Student: A glutamate at the end of a helix sits in this site, with an arginine and several hydrophobic side chains nearby. The target is the S-adenosylmethionine decarboxylase proenzyme from Herbidospora, and the binder is a nanobody.

The target sequence is: MTAQIGRFSGIHVIVEFEDADPALLDDESLLRTLLPRAMKEAGATVMEVVSHRFVPQGVTVLTLLAESHASLHTYPQHRAAFVDVFTCGDRADPRKAVSVLAAELTPGRVTTRIIGRGGQRVEATL

The starting nanobody is: QLQLVESGGGLVQPGGSLRLSCEASGFAVGTSAMYWYRQAPGKQRELVAFITAEGYARYADSVKGRFTISRDNAKNTVYLQMNSLRPEDTAIYYCAKKEVVDLILKDYWGKGTPVTVSS

Folding the sequences together gives this model.
């Protein structure tokens, strides 16, 4: 029930979304709301959110989580985005976070790597 | 278990209108992105419109201003209102759901409903 505090173990999910809609990818207001919501739905506690829209286009959103972090970097000109979700312990489910993000960003292709860190050093490409 | 059933296609004259329906079962349409695609004879399937879970709608350039995607969550149905139809809109229209489950992108397709626009 209580997550283990201080255990050096985490799961890092690294994702590429491609063939996504450029207007959604360039909408900082949407993305600044979306990433923290995805993390909350995944079971993470969101501490802080930072975002920036670049000229001429593209958005970065970062979330500080009680369990670690998540980030989103968009490239509307390439119809693509980089996503990373790092969670420690077993309370948050990064798979759920990716599912929530994909449902709104509508990617046509998703590439994923899963890296176990600390006590669980494994890697899988999906 | 998950099914998408399209209806409402048919023969229509240029300038006419049709409303396509996609009735979903096995999931709630309001919880995922929903798509309309079309495929004309001899051509690749192409995206026509989508609506996100939050209700944001986008359209292919070729149909902007003429087609409208919408949904009715109570009927678990997604619609494509097609106005000012042209012969080049002739195609089989497919409803689709795309989602990421366990980090894998999954596609679900209906069987399609044919639309013919001709004099």
């Amino acid at each position: 029930m209580t997550a283990q505090i201080g255990r050096f173990s985490g799961i890092h999910v690294i994702v590429e979304f491609e063939d996504a809609d450029p207007a959604l990818l360039d909408d900082e207001s949407l993305l600044r709301t979306l990433l923290p919501r995805a993390m909350k739905e995944a079971g993470a506690t969101v501490m802080e959110v930072v975002s920036h829209r670049f000229v001429p286009q593209g958005v970065t959103v970062l979330t500080l989580l009680a369990e670690s972090h998540a980030s989103l970097h968009t490239y509307p000109q390439h119809r693509a985005a980089f996503v990373d979700v790092f969670t420690c312990g077993d309370r948050a489910d990064p798979r759920k976070a990716v599912s929530v993000l994909a449902a709104e960003l509508t990617p046509g292709r998703v590439t994923t790597r899963i890296i176990g860190r600390g006590g669980q050093r494994v890697e899988a490409t999906l | 278990q998950l099914q998408l059933v399209e209806s409402g296609g048919g023969l229509v004259q240029p300038g006419g209108s049709l409303r396509l329906s996609c009735e979903a079962s096995g999931f709630a349409v309001g919880t995922s992105a929903m798509y309309w695609y079309r495929q004309a004879p001899g051509k690749q399937r192409e995206l026509v419109a989508f609506i996100t879970a939050e209700g944001y709608a986008r359209y292919a350039d070729s149909v902007k201003g003429r087609f409208t995607i919408s949904r009715d969550n109570a009927k678990n149905t997604v619609y494509l209102q097609m106005n000012s139809l042209r012969p080049e809109d002739t195609a089989i229209y497919y409803c689709a759901k795309k989602e990421v489950v366990d980090l894998i992108l999954k596609d679900y397709w209906g069987k399609g409903t044919p639309v013919t626009v001709s004099s």

How do they meet?

Tutor: That glutamate is target E104, which the binder's CDR2 loop touches along with target D21, L24 and R37. CDR1 meets target T106, and CDR3 lies across a helix and neighbouring strands. Numbering is sequential along each chain and follows no antibody scheme. Every structure and binding effect we discuss is computed, not measured.

Student: Round 1 is A57T+L103F. Binder A57 has no stable contact, while L103 sits among target V13, R95, V98, T112, I114 and L126. What happens?

Tutor: The pair gives a large predicted gain and becomes the baseline. F103 keeps those neighbours and adds target P94, although binder L105 loses target V110. The ring plausibly fills this mostly hydrophobic pocket more completely. T57 has no lasting contact, but neither mutation is tested alone.

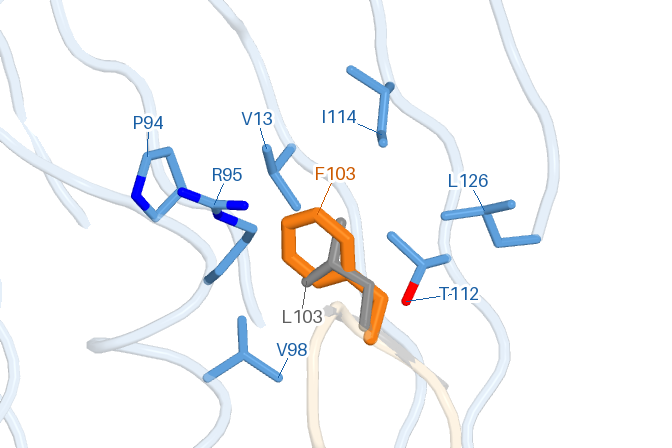
L103F is shown with target V13, P94, R95, V98, T112, I114 and L126, with the old side chain gray, the new one orange and target residues blue. In every panel, a dashed line is a polar contact in that particular model; a bond that most other predictions lack is treated as absent in the text.

Student: Round 2 is R58W. Binder R58 lies against target D21 and forms a salt bridge with it.

Tutor: This variant is predicted to bind far worse, so the baseline stays. No reliable placement on the target emerges, leaving no contacts to inspect. Tryptophan cannot pair with the aspartate's charge, and its rigid ring may fit poorly.

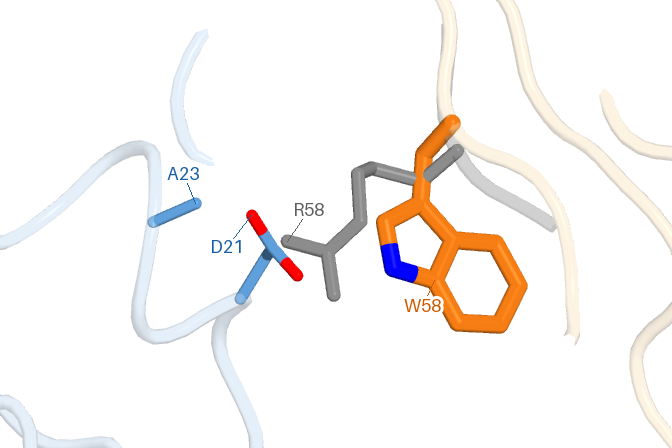
R58W is shown with target D21 and A23.

Student: What about round 3, Y35M+R58Y? Binder Y35 rests on target T106, and R58 pairs with target D21.

Tutor: That is a large predicted loss, and neither mutation is kept. The binding geometry is uncertain. Another aromatic at 58 could be the trouble, though replacing the ring at 35 may contribute.

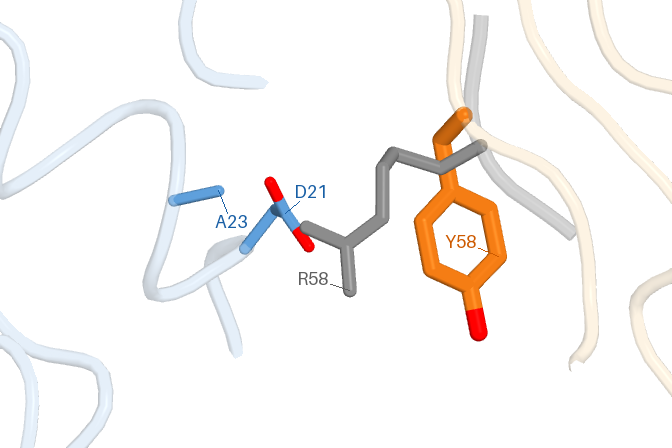
R58Y is shown with target D21 and A23.

Student: Round 4 is T52W+Y56W. Binder T52 touches and hydrogen-bonds to target E104, and Y56 leans on target L24.

Tutor: The pair is predicted to bind far worse and is dropped. The complex cannot be modelled with confidence. Two tryptophans may crowd this part of CDR2, and the threonine hydroxyl is gone.

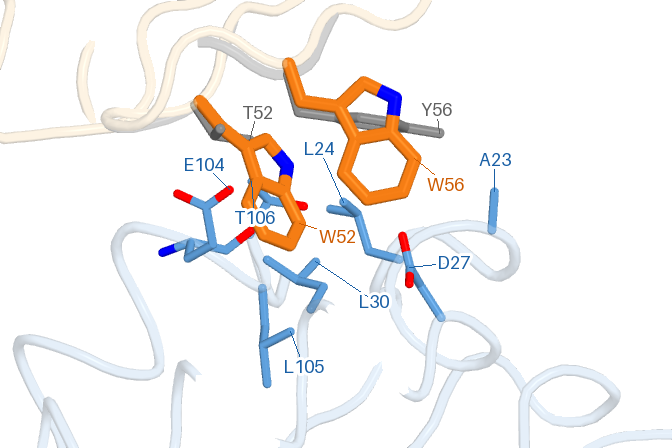
T52W+Y56W is laid onto the earlier design's pose, near target L24, D27, L30 and E104.

Student: Round 5 is Y56M+F103L. Binder Y56 touches target L24, and F103 occupies the pocket around target V98.

Tutor: A large predicted loss leaves the baseline in place. M56 touches target L24 and L30, and binder L105 regains target V110, but L103 no longer reaches target P94. This fits a preference for phenylalanine in the pocket, although methionine may carry its own cost.

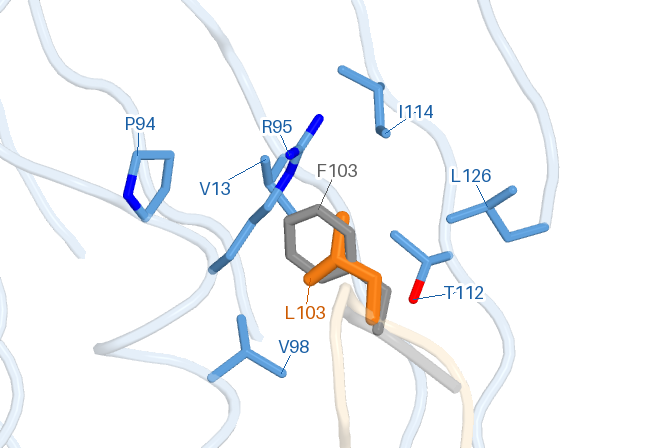
F103L is shown with target V13, P94, R95, V98, T112, I114 and L126.

Student: In round 6, Y35K+R58K replaces the binder residues touching target T106 and D21, respectively. How does it fare?

Tutor: It is predicted to bind worse and is not kept. K35 touches and hydrogen-bonds to target T106, and K58 preserves the salt bridge. Binder A33 and A53 gain backbone hydrogen bonds to target A103 and E104, respectively, while binder F50 loses target T106. Perhaps the new bonds do not repay the lost aromatic packing and the cost of taking lysine out of water.

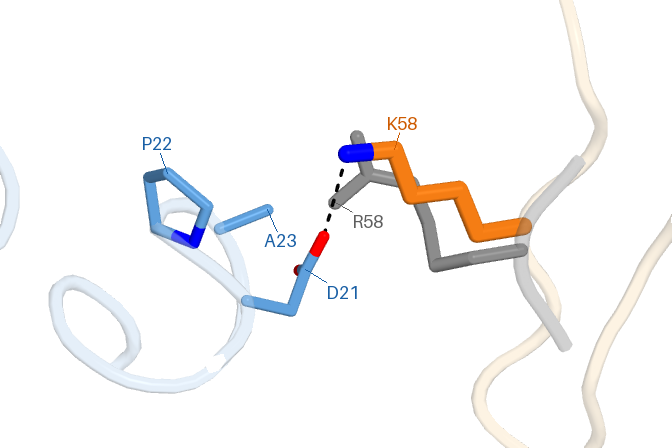
R58K is shown with target D21, P22 and A23.

Student: Round 7 is A33L. Binder A33 only grazes target A103 and T106.

Tutor: The predicted loss is large, so alanine stays. No dependable bound structure results. A light contact need not mean spare room, and leucine probably needs more space than this spot offers.

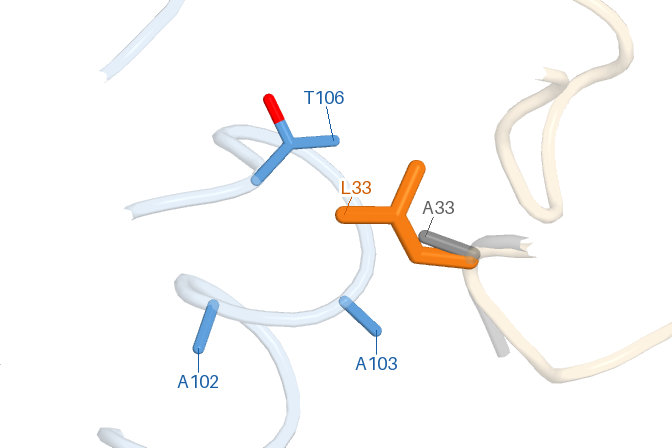
A33L is laid onto the earlier design's pose, beside target A102, A103 and T106.

Student: Round 8 is Y56N, changing the binder tyrosine that rests on target L24.

Tutor: This brings a predicted gain, and N56 joins the baseline. It hydrogen-bonds to target E104, while binder A53 now touches target A103 and binder R58 reaches target L24. The amide offers the glutamate a polar partner, which may help the loop settle against the target.

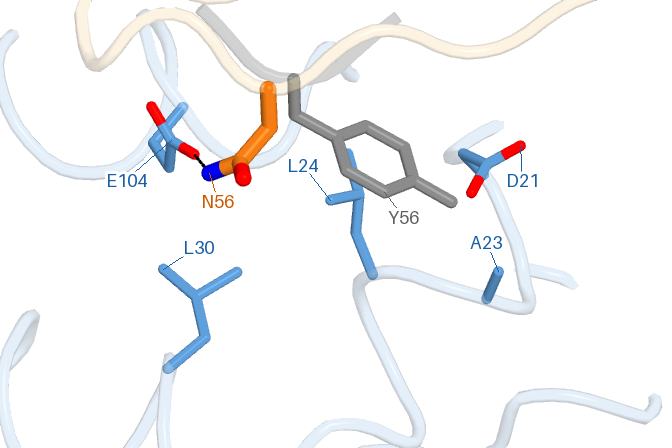
Y56N is shown with target D21, A23, L24, L30 and E104.

Student: Round 9 is F50V+T52Y. Binder F50 spans target D21, L24 and T106, and T52 hydrogen-bonds to target E104.

Tutor: Together they are predicted to bind far worse, and both are discarded. The nanobody's position is uncertain. Valine could leave a gap and tyrosine could crowd the glutamate, but this round cannot separate the two.

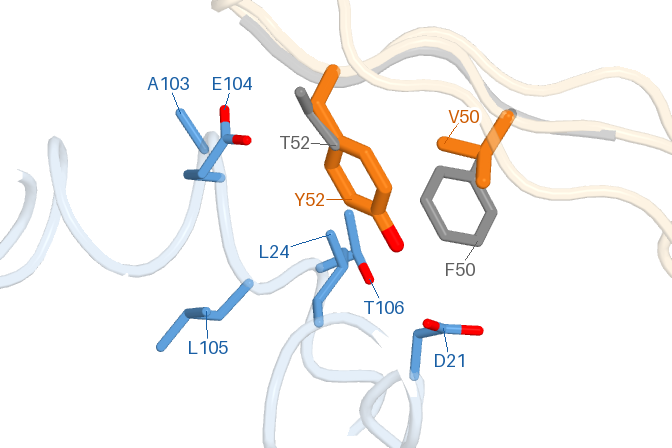
F50V+T52Y is laid onto the earlier design's pose, near target D21, L24, E104 and T106.

Student: Round 10 puts A33L on the baseline that now carries N56. The alanine lightly brushes target A103 and T106.

Tutor: Again there is a large predicted loss, with no trustworthy placement, and A33 remains. The change at 56 apparently does nothing to make room for leucine.

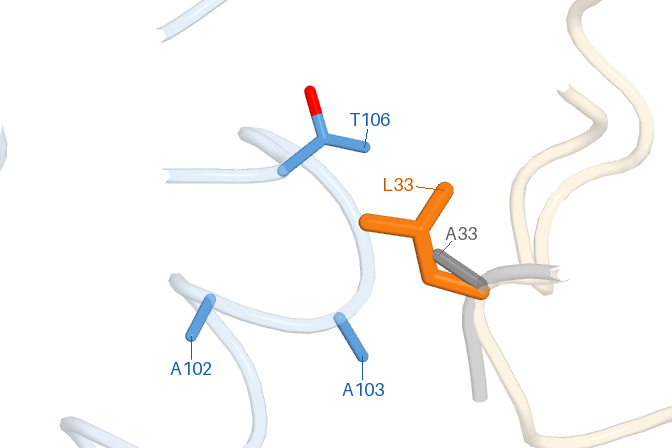
A33L is overlaid on the earlier design's pose, with target A102, A103 and T106.

Student: Round 11 is T52Y alone, replacing the threonine that touches and hydrogen-bonds to target E104.

Tutor: It is predicted to bind far worse, so T52 stays. No convincing complex emerges. This mutation is therefore costly without F50V, whose own effect remains unknown. As with tryptophan, a large ring probably cannot fit where a short side chain reaches the glutamate.

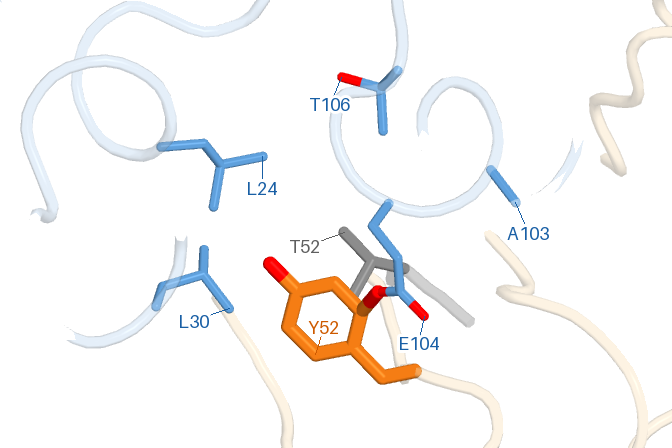
T52Y is shown with target L24, L30, A103, E104 and T106.

Student: Round 12 is E54L+D107E. Binder E54 forms a salt bridge with target R37 and a backbone hydrogen bond to target E104, whose negative charge lies close to its own. Binder D107 has no stable contact.

Tutor: The result is a predicted gain, and both mutations enter the baseline. L54 still lies against both target residues and keeps the backbone bond. E107 makes no lasting contact, and binder R58 loses target L24. Relieving repulsion between the glutamates may outweigh losing the salt bridge, though E54L is not isolated.

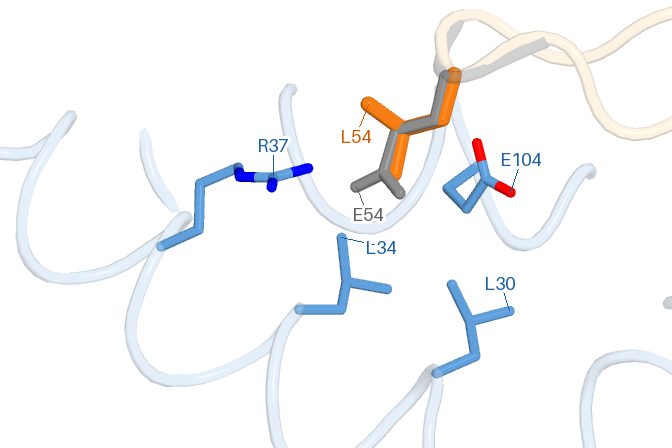
E54L is shown with target L30, L34, R37 and E104.

Student: Round 13 is L54K+R58Y. Binder L54 touches target R37 and E104, while R58 pairs with target D21.

Tutor: The baseline holds, because this is a large predicted loss. K54 keeps its contacts with target E104 but brings positive charge near target R37. Y58 touches target D21 without a salt bridge, and binder A53 loses target A103. Either mutation could hurt. With opposite charges flanking position 54, any charge there probably repels one neighbour.

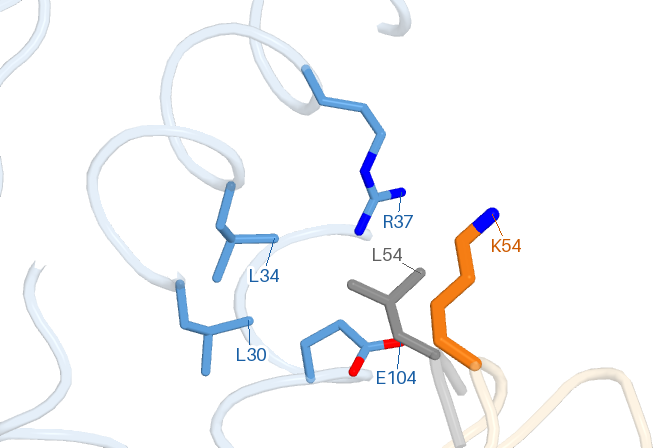
L54K is shown with target L30, L34, R37 and E104.

Student: Round 14 is R58S+F103V, changing both the partner of target D21 and the ring in the pocket around target V98.

Tutor: This design is predicted to bind worse and is set aside. S58 hydrogen-bonds to target D21. V103 gains a backbone hydrogen bond to target T112 but loses target V13, P94 and I114, and binder D102 loses a salt bridge with target R95. An underfilled pocket and weaker charge pairing are both plausible causes.

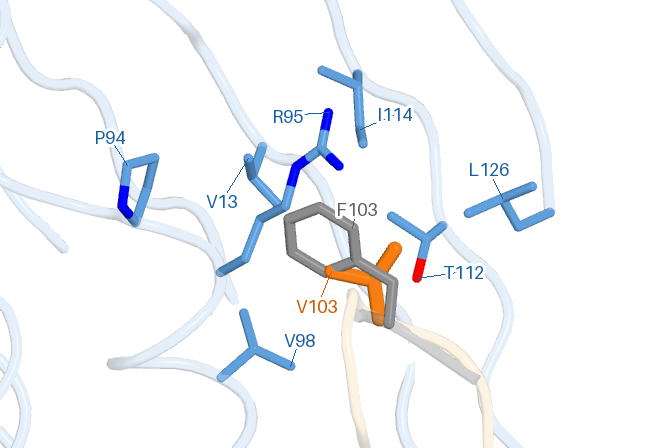
F103V is shown with target V13, P94, R95, V98, T112, I114 and L126.

Student: Round 15 is I104E. Binder I104, in CDR3, has no persistent contact with the target.

Tutor: Predicted binding is essentially unchanged, and the baseline keeps isoleucine. The new glutamate finds no stable partner either, so this side chain probably points away from the interface.

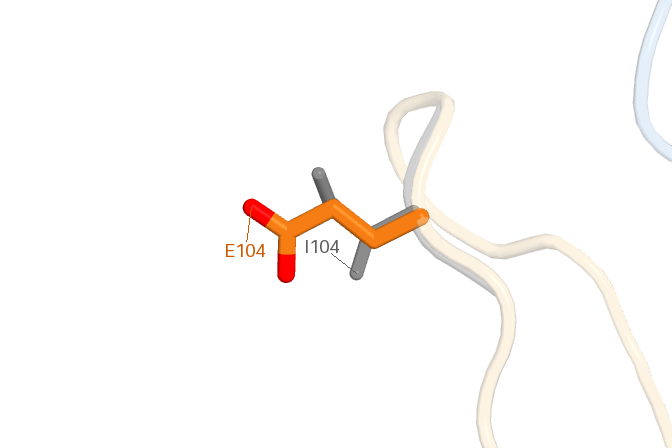
The binder's I104E is shown, with no target residue close enough to draw.

Student: Round 16 is A33L+V100I. Binder A33 skims target A103 and T106, while V100 touches target A102 and makes a backbone hydrogen bond to target S99.

Tutor: They produce a large predicted loss and are not carried forward. L33 lies against target A103 and T106, and I100 keeps the valine's contacts while adding target V110. Those contacts do not explain the loss. A33L is the likelier cause, given its results alone.

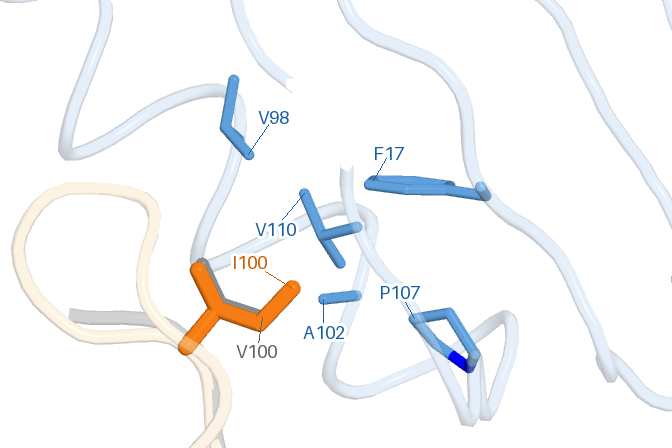
V100I is shown with target F17, V98, A102, P107 and V110.

Student: Round 17 is N56R+K106R. In the current baseline, binder N56 touches target L24 and hydrogen-bonds to target E104. Binder K106 has no stable contact.

Tutor: The variant is predicted to bind about as well, so the baseline stands. R56 touches target L24 and L30 and forms a salt bridge with target D27, while R106 has no regular partner. One polar interaction may simply compensate for another.

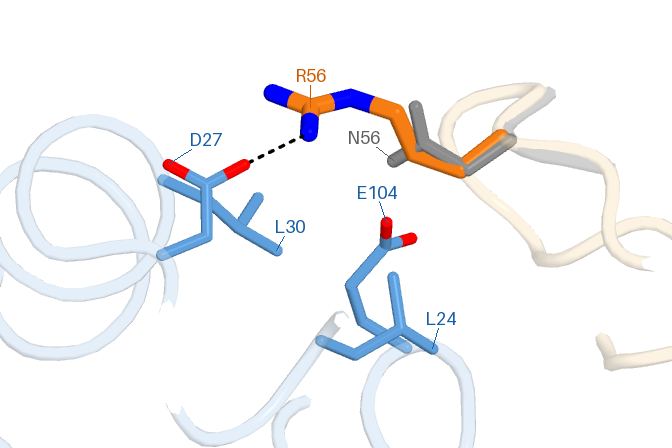
N56R is shown with target L24, D27, L30 and E104.

Student: Which design ranks best overall?

Tutor: The baseline from round 12, carrying E54L+Y56N+A57T+L103F+D107E. It is predicted to bind far better than the start, with a confidently modelled interface.

Its sequence is: QLQLVESGGGLVQPGGSLRLSCEASGFAVGTSAMYWYRQAPGKQRELVAFITALGNTRYADSVKGRFTISRDNAKNTVYLQMNSLRPEDTAIYYCAKKEVVDFILKEYWGKGTPVTVSS

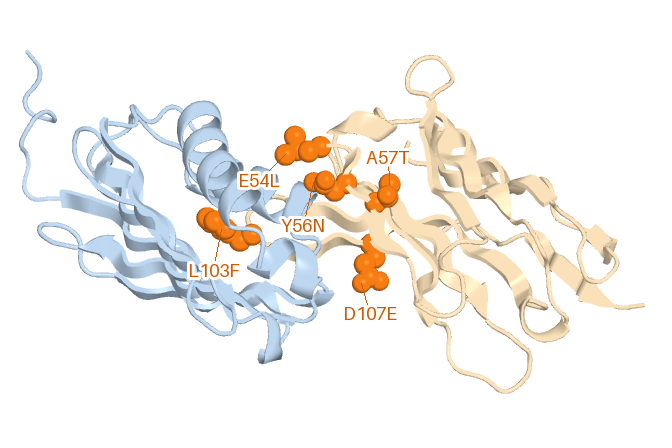
The whole final complex is shown with the target pale blue, the binder pale orange and side chains that differ from the start as orange spheres.

Student: So what does this target want from a binder?

Tutor: In CDR3, the predictions favor phenylalanine at binder 103, filling the pocket lined by target V13, P94, V98 and I114. Alongside it, binder V100 holds a backbone bond to target S99, and binder D102 pairs with target R95.

Around target E104, they favor a small hydrogen-bonding threonine at binder 52 and an uncharged leucine at 54. Binder 56 suits a polar residue that reaches an acidic partner, with asparagine and arginine looking comparable. Arginine at 58 pairs with target D21, and the binder's Y35 and F50 rings cover target T106. The preferences at 35, 50, 54 and 103, and the tolerance of arginine at 56, are less certain because they rest on paired mutations.

The predictions argue against aromatics at binder 52 or 58, charge at 54, smaller side chains at 103, and anything as bulky as leucine at 33.